# Mutating a minibinder against FabZ

The target is 3-hydroxyacyl-[acyl-carrier-protein] dehydratase FabZ from Planctomycetia.

Target sequence: MRWFWIDRFTEFVAGETAEAIKCISLSEEVVDEYSPCRTFLPASVIIEGIAQTGGLLLGQMSDFNDRIVLAKVTSSEFHFEAEPGTKLTYRVRITNNDEMGAMVEGTSHAGDRLQAKIDLMFARLDDERFKGVELFEPAEFCRMLRLLRLFEVGVYPDGSKVQIPDHMIEAEQAFLKIGV

Starting binder: DILLKFRMDFDDGVEADVTATLDDKDRIKSLEFELVSGDVFFFFSFYFIKLNKEIYKELKKLKKQ

Predicted structure:
Amino acid sequence: MRWFWIDRFTEFVAGETAEAIKCISLSEEVVDEYSPCRTFLPASVIIEGIAQTGGLLLGQMSDFNDRIVLAKVTSSEFHFEAEPGTKLTYRVRITNNDEMGAMVEGTSHAGDRLQAKIDLMFARLDDERFKGVELFEPAEFCRMLRLLRLFEVGVYPDGSKVQIPDHMIEAEQAFLKIGV
Amino acid sequence: DILLKFRMDFDDGVEADVTATLDDKDRIKSLEFELVSGDVFFFFSFYFIKLNKEIYKELKKLKKQ
């Protein structure tokens, strides 16, 4: 689906930090829904973009096997509205991580201007009652991650490259055989 | 600053408590939410687009007092 509110990763350090960009276009219907005189990317959509950046950072830690959900936006601070023609750079950092969930700090910048600061709480649903519940079709999810260039830029802290998990490669291959 | 507090119903068993503050030009200064029921997967942009529309609707209701 076309629900990506990030255009691509520009940095991805497994288990630690990630950076993604969102380029705002006047052709996006969302930018003029709320004022006849102002065009801007809504604050909630910026939260979504940061949540996608952070959620994928967390998800990669389990090769995308854990079910990661956004439980809370704990605080946010918006300094200005981001208009069409702006490139937002989202940066996220995992600040607290355990078996139940994680805290993520995020920022949005337009160039070197701080546009927003957003704190998120994710819950990890890896309890046995939720094992085996698929959030996304694996082949389509893998395609999505390729489009976002996660595996292109992704590294571990030691500099080794993040690889596409075997179960996702296998799902893609199975899908292509069926679709032929 | 204008303070909005409301319960958002996303129609498929997903509900959240929302707190938003807006400046005197109706620009969002802060937006916080906490899930009450259901799950909000981070790729469900329909929820966040619907949330934004609801904030604006709540603002209009407050200004009609």
């Amino acid at each position: 689906m076309r629900w990506f509110w990030i255009d691509r990763f520009t940095e991805f350090v497994a288990g630690e930090t990630a950076e993604a960009i969102k380029c705002i276009s006047l052709s996006e219907e969302v930018v003029d829904e709320y004022s006849p005189c102002r065009t801007f990317l809504p604050a909630s959509v910026i939260i979504e973009g940061i949540a996608q950046t952070g959620g994928l950072l967390l998800g990669q830690m389990s090769d995308f096997n854990d079910r990661i959900v956004l439980a809370k936006v704990t605080s946010s601070e918006f300094h200005f509205e981001a208009e069409p023609g702006t490139k937002l750079t989202y940066r996220v950092r995992i600040t607290n991580n355990d078996e139940m969930g994680a805290m993520v700090e995020g920022t949005s910048h337009a160039g070197d201007r701080l546009q927003a600061k957003i704190d998120l709480m994710f819950a990890r649903l890896d309890d046995e009652r939720f094992k085996g519940v698929e959030l996304f079709e694996p082949a389509e999810f893998c395609r999505m991650l390729r489009l976002l260039r996660l595996f292109e830029v992704g590294v571990y802290p030691d500099g080794s490259k993040v690889q596409i998990p075997d179960h996702m490669i296998e799902a893609e291959q199975a899908f292509l055989k069926i679709g032929v | 600053d204008i303070l909005l507090k409301f319960r958002m119903d996303f129609d498929d068993g997903v509900e959240a408590d929302v707190t938003a503050t807006l400046d005197d030009k109706d620009r969002i200064k802060s937006l916080e939410f906490e899930l009450v029921s259901g799950d909000v997967f981070f790729f469900f942009s329909f929820y966040f687009i619907k949330l934004n529309k609801e904030i604006y609707k709540e603002l209009k209701k407050l200004k009609k007092q």

All structures and binding changes here are computed predictions, not laboratory observations.

## Variant 1

Problem: Which is predicted to bind more tightly, the starting design or a variant changing lysine 29 to arginine, leucine 31 to glutamine, asparagine 52 to histidine and lysine 53 to arginine?

Solution: The starting design, by a wide predicted margin, so it is our incumbent. The variant has no reliable pose. Binder Leu31 normally touches the target's Ser44 and Ile47, where polar glutamine may fit poorly.

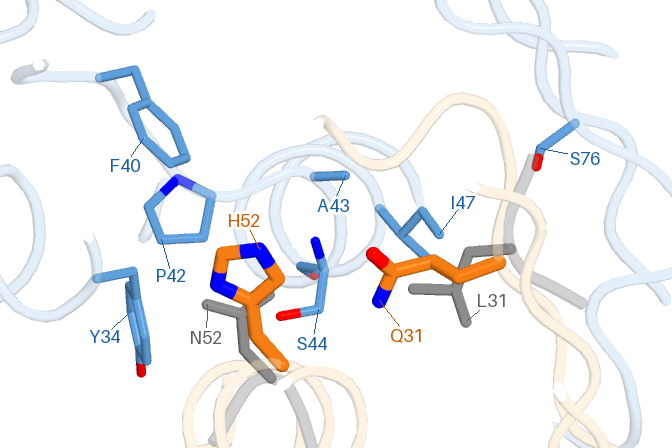
Leucine 31 to glutamine and asparagine 52 to histidine, overlaid on the earlier pose near target Tyr34 and Ile47, with old side chains gray, new ones orange and target residues blue. Here and below, any dashes link polar atoms that lie close in one sampled model; the description keeps to bonds found in a majority of the models.

## Variant 2

Problem: Do arginine 27 to lysine and lysine 29 to alanine make a better binder?

Solution: No, a much poorer one is predicted, with no dependable placement. Binder Arg27 rests against target Glu81, while Lys29 pairs with target Phe78 through backbone atoms that alanine shares. These contacts leave the drop unexplained.

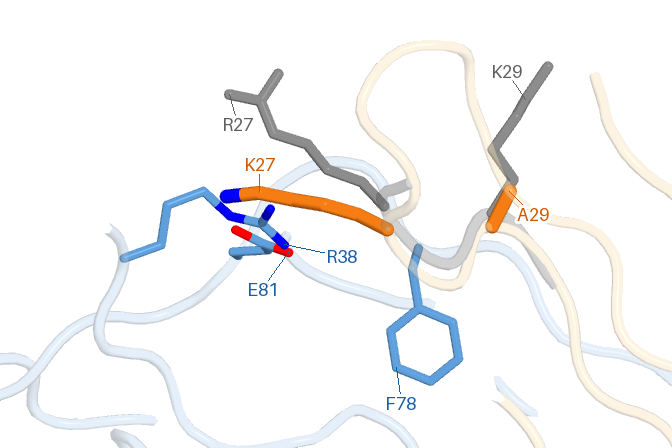
Arginine 27 to lysine and lysine 29 to alanine, overlaid on the earlier pose near target Phe78 and Glu81.

## Variant 3

Problem: How do lysine 29 to aspartate and phenylalanine 41 to leucine affect modelled binding?

Solution: Predicted strength falls sharply, and the pose is uncertain. Binder Phe41 lies against the target's Arg67, Val69 and Leu135, a patch leucine may cover less well.

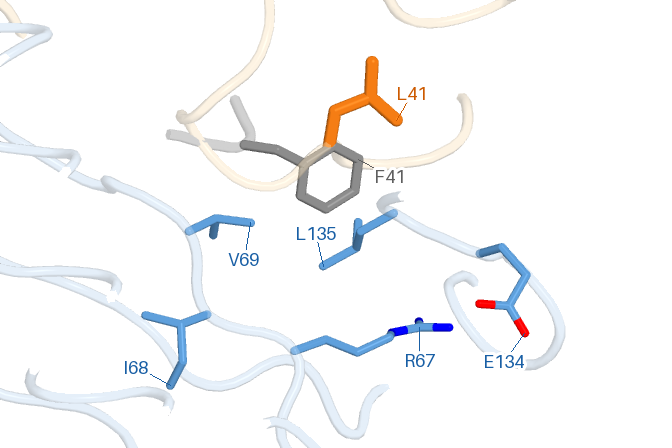
Phenylalanine 41 to leucine beside target Arg67, Val69 and Leu135.

## Variant 4

Problem: Compare glutamate 34 to aspartate plus leucine 35 to phenylalanine with the incumbent: which is expected to bind more tightly?

Solution: The prediction favors the incumbent. The shorter aspartate loses the salt bridge to target Lys72. Binder Phe35 keeps its backbone hydrogen bond to target Ala71, but its packing shifts to Leu70.

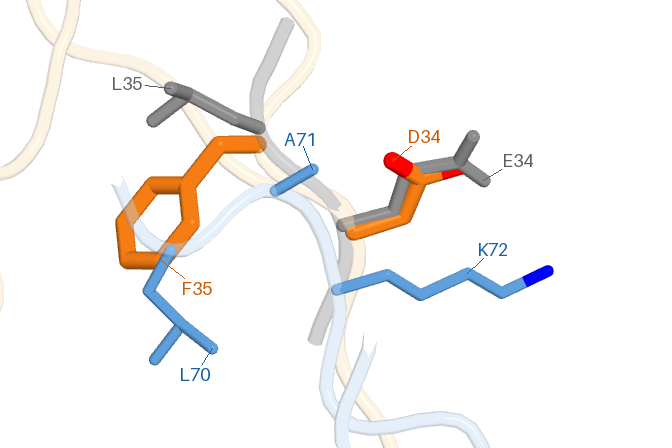
Glutamate 34 to aspartate and leucine 35 to phenylalanine beside target Leu70, Ala71 and Lys72.

## Variant 5

Problem: Is the binder better with isoleucine 28 to valine, glutamate 34 to tyrosine, valine 40 to tyrosine and asparagine 52 to tyrosine?

Solution: No, it is predicted to be poorer. Binder positions 28 and 34 lose hold of the target's Ala43 and Lys72. Positions 40 and 52 give up hydrogen bonds to target Leu70 and Tyr34, respectively.

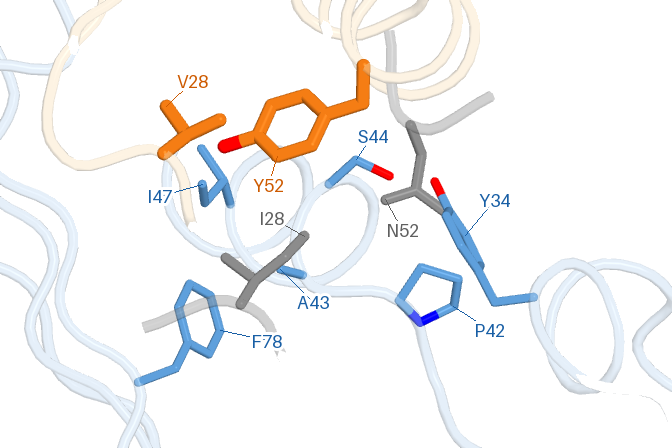
Asparagine 52 to tyrosine and isoleucine 28 to valine near target Tyr34, Ala43 and Ser44.

## Variant 6

Problem: What is the impact of isoleucine 28 to lysine, phenylalanine 46 to tyrosine, asparagine 52 to glycine and tyrosine 56 to phenylalanine?

Solution: Computed binding weakens greatly, with no trustworthy pose. Glycine cannot reproduce binder Asn52's side-chain contacts with target Tyr34 and Pro42, and may also destabilize the binder's helix.

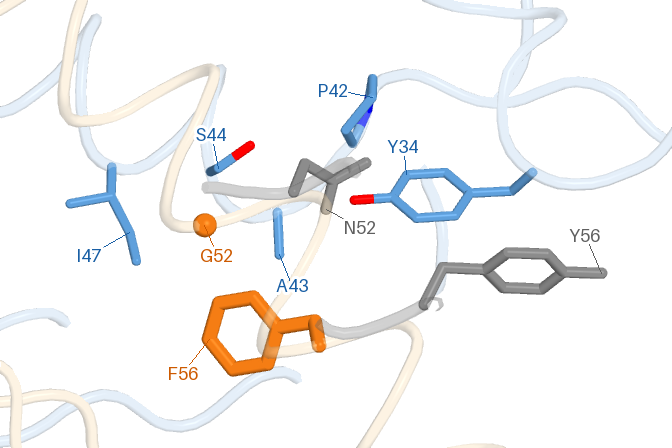
Asparagine 52 to glycine and tyrosine 56 to phenylalanine near target Tyr34 and Pro42.

## Variant 7

Problem: Which has the tighter predicted binding, the incumbent or glutamate 34 to tyrosine with isoleucine 49 to valine?

Solution: The model strongly favors the incumbent and cannot place the variant with confidence. Tyrosine lacks the charge to pair with target Lys72, and binder Ile49 only grazes the target, but neither fact accounts for so large a drop.

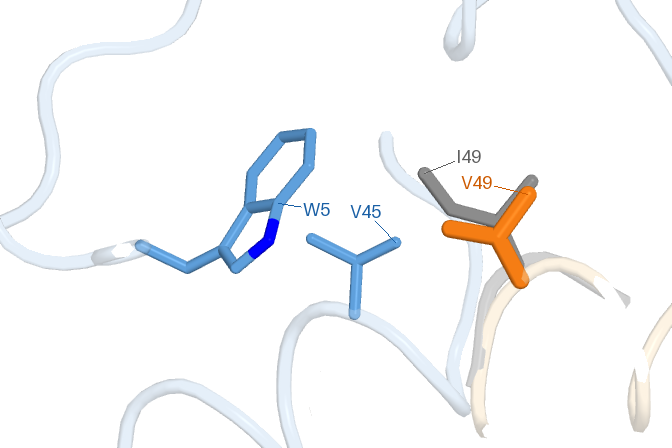
Isoleucine 49 to valine near target Trp5 and Val45.

## Variant 8

Problem: Do leucine 31 to phenylalanine and phenylalanine 42 to valine improve the binder?

Solution: No, weaker binding is predicted. Binder Phe42 fills a pocket lined by the target's Ala51, Gln52, Gly55, Leu56, Ile68 and Phe122; here valine reaches only Phe122. Binder Phe31 trades target Ser44 for Val73. Either mutation could be responsible.

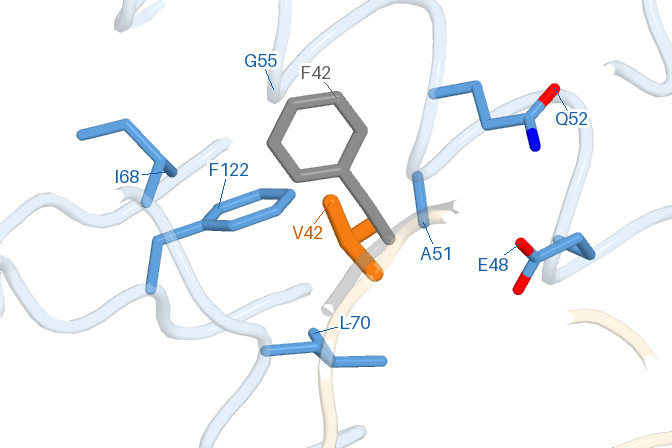
Phenylalanine 42 to valine among target Ala51, Gln52 and Phe122.

## Variant 9

Problem: How does computed binding respond to leucine 31 to valine, glutamate 34 to leucine, phenylalanine 44 to valine and lysine 53 to glutamate?

Solution: Predicted strength decreases. Binder Val31 no longer reaches target Ser44, and the salt bridge to target Lys72 disappears. Binder Glu53 also sits near target Glu33, where the negative charges probably repel.

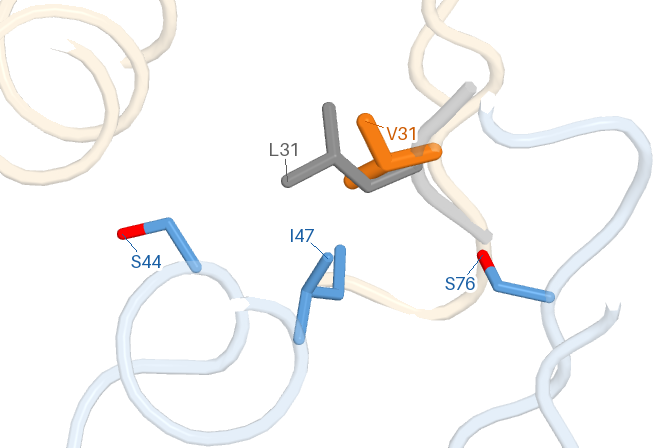
Leucine 31 to valine beside target Ser44, Ile47 and Ser76.

## Variant 10

Problem: Compare valine 40 to phenylalanine plus asparagine 52 to glutamine with the incumbent: which is expected to bind more tightly?

Solution: The variant, by a large predicted margin, and it becomes the incumbent. Binder Phe40 keeps the backbone hydrogen bond to target Leu70 and adds packing there. Binder Gln52, longer than asparagine, exchanges a hydrogen bond to target Tyr34 for bonds to target Ser44's backbone and side chain. Both mutations plausibly help.

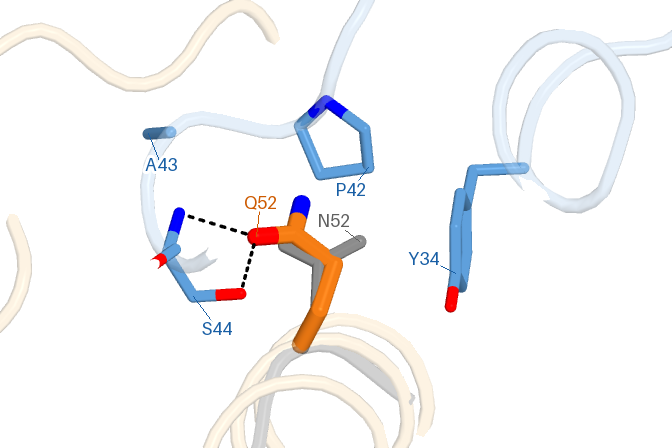
Asparagine 52 to glutamine beside target Tyr34, Pro42 and Ser44.

## Variant 11

Problem: Is the binder better with lysine 25 to glutamate, leucine 31 to tyrosine, glutamine 52 to leucine and lysine 53 to tyrosine?

Solution: No, it is predicted to be far poorer, and no convincing pose emerges. Leucine cannot make glutamine's hydrogen bonds to target Ser44, which may contribute.

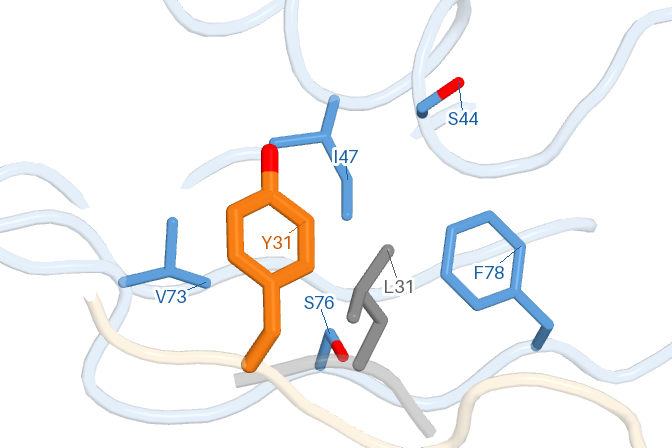
Leucine 31 to tyrosine near target Ser44, Ile47 and Ser76.

## Variant 12

Problem: What do leucine 35 to isoleucine and phenylalanine 42 to valine do to modelled binding?

Solution: Predicted strength increases, and both mutations carry forward. Binder Ile35 preserves the contacts with target Ala71. Unlike in variant 8, Val42 packs against the target's Ala51, Gln52 and Leu70 and keeps its backbone hydrogen bond to target Gln52, so valine's fit seems to depend on context. The gain comes despite losing the salt bridge to target Lys72.

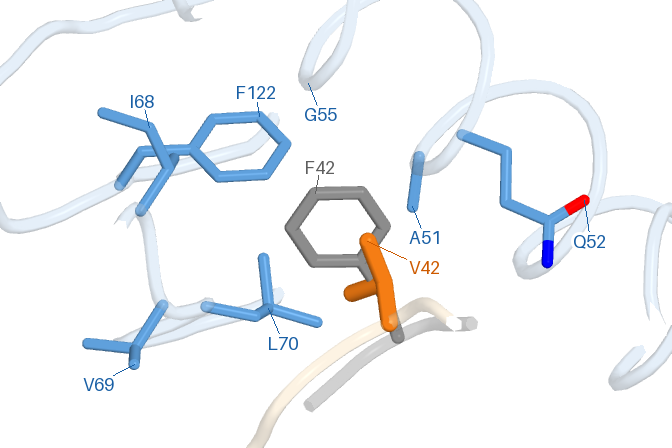
Phenylalanine 42 to valine among target Ala51, Gln52 and Leu70.

## Variant 13

Problem: Which is predicted to bind more tightly, the incumbent or a variant changing leucine 31 to tyrosine, glutamate 32 to aspartate, phenylalanine 40 to leucine and phenylalanine 44 to leucine?

Solution: The incumbent, by far, in the prediction. Binder Leu40 loses the backbone hydrogen bond to target Leu70 and merely brushes it. Binder Asp32 leaves target Val73, and Leu44 swaps target Trp3 and Phe136 for Leu135. Binder Tyr31's new hydrogen bond to target Ser44 evidently cannot compensate.

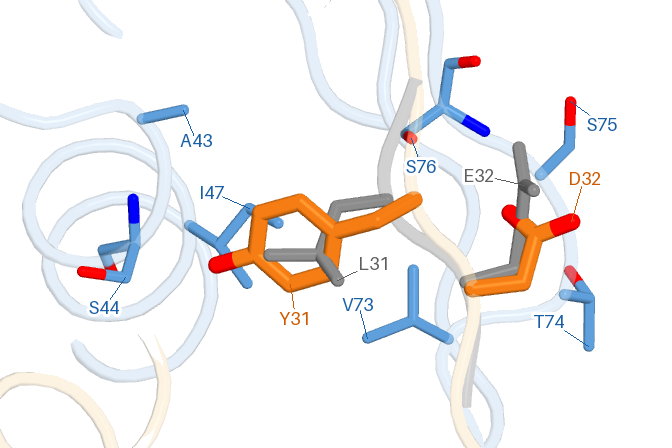
Leucine 31 to tyrosine and glutamate 32 to aspartate near target Ser44, Val73 and Ser75.

## Variant 14

Problem: Do phenylalanine 46 to valine and lysine 53 to phenylalanine make a better binder?

Solution: No, the model expects a poorer one. Binder position 46 has no lasting target contact either way. Binder Lys53 lies against target Tyr34, which phenylalanine hardly touches, so the flexible chain may fit better.

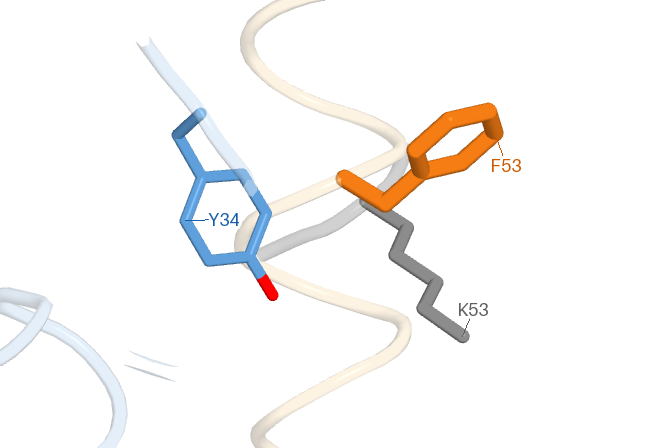
Lysine 53 to phenylalanine beside target Tyr34.

## Variant 15

Problem: What is the impact of lysine 25 to asparagine and phenylalanine 33 to glutamate?

Solution: Computed binding weakens greatly. Both binder positions keep their backbone hydrogen bonds, to target Arg38 and Val73 respectively. Binder Glu33, however, loses target Leu70 and puts a charge against hydrophobic Val73, a likely cost.

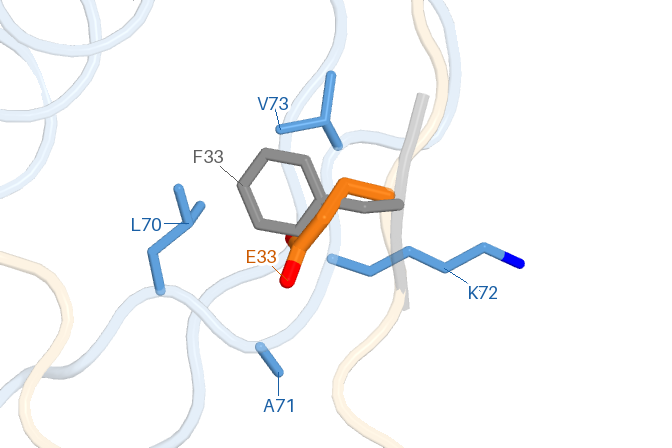
Phenylalanine 33 to glutamate beside target Leu70 and Val73.

## Variant 16

Problem: Which has the tighter predicted binding, the incumbent or a variant changing phenylalanine 33 to methionine, valine 42 to isoleucine, phenylalanine 44 to glycine and phenylalanine 46 to aspartate?

Solution: The prediction favors the variant, which becomes the incumbent. Binder Met33 also loses target Leu70 but stays hydrophobic against Val73, suggesting that glutamate's charge matters more than the missing ring. Binder Ile42 reaches target Phe122, Gly44 largely releases target Trp3 and Phe136, and Asp46 makes no stable target contact. No single mutation can take the credit.

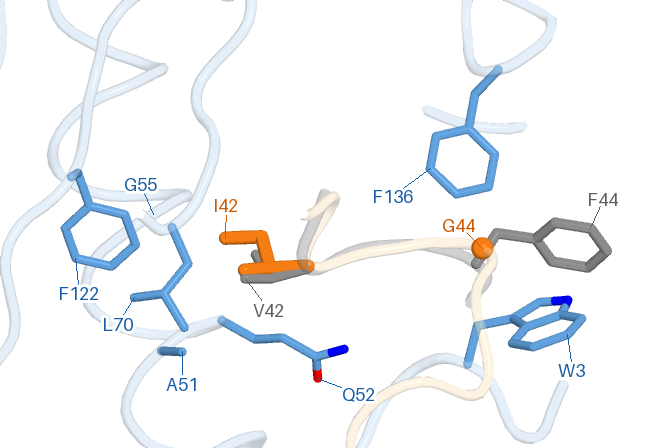
Valine 42 to isoleucine and phenylalanine 44 to glycine near target Trp3, Phe122 and Phe136.

## Variant 17

Problem: Do isoleucine 42 to valine and tyrosine 56 to phenylalanine improve the binder?

Solution: No, the two designs are predicted to be on par, and the incumbent stays. Binder Val42 trades packing against target Phe122 for target Gln52. Binder Phe56 still touches target Tyr34, so the hydroxyl seems dispensable.

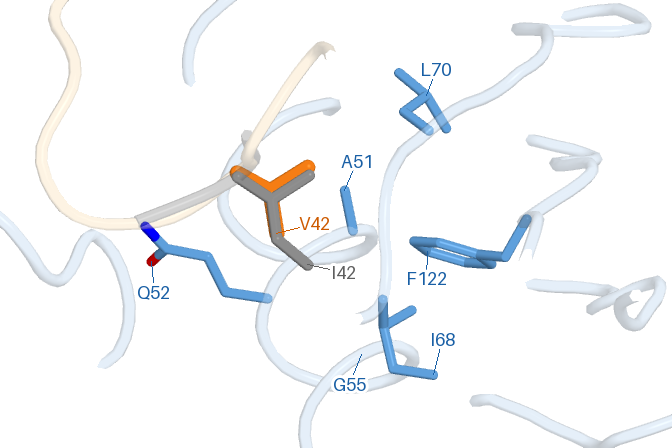
Isoleucine 42 to valine among target Ala51, Gln52 and Phe122.

## What the target wants

The best design is variant 16, with a confidently modelled interface and far stronger predicted binding than the start.

Final binder: DILLKFRMDFDDGVEADVTATLDDKDRIKSLEMEIVSGDFFIFGSDYFIKLQKEIYKELKKLKKQ

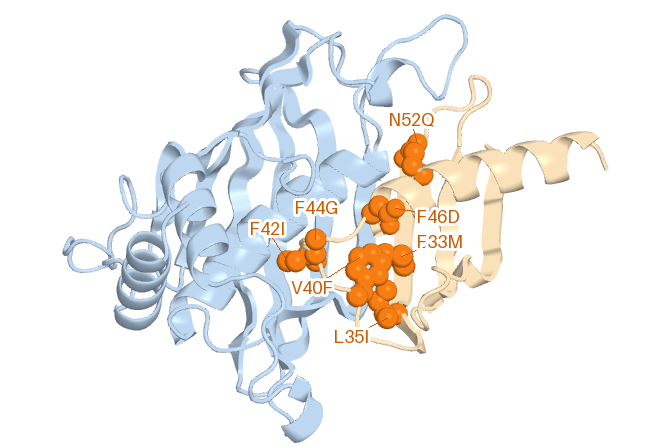
The final complex, with the target pale blue, the binder pale orange and side chains that differ from the start as orange spheres.

The predictions favor backbone pairing from binder positions 29, 31, 33, 35 and 40 to the target's Phe78, Ser76, Val73, Ala71 and Leu70. Along that stretch they favor hydrophobic side chains: leucine at 31, methionine at 33, isoleucine at 35 and phenylalanine at 40.

In the binder's loop, isoleucine or valine suits position 42 by target Ala51, flanked by phenylalanines at 41 and 43. On its helix, Phe48 covers target Ile47 and Leu70, Gln52 hydrogen-bonds to target Ser44, and Lys53 and an aromatic ring at 56 rest against target Tyr34. Rings at binder positions 44 and 46 appear optional, as does the salt bridge to target Lys72.

The predictions discourage negative charge at binder positions 33 and 53, replacing Leu31, and giving up the amide at 52, though each of these changes appears only alongside other mutations.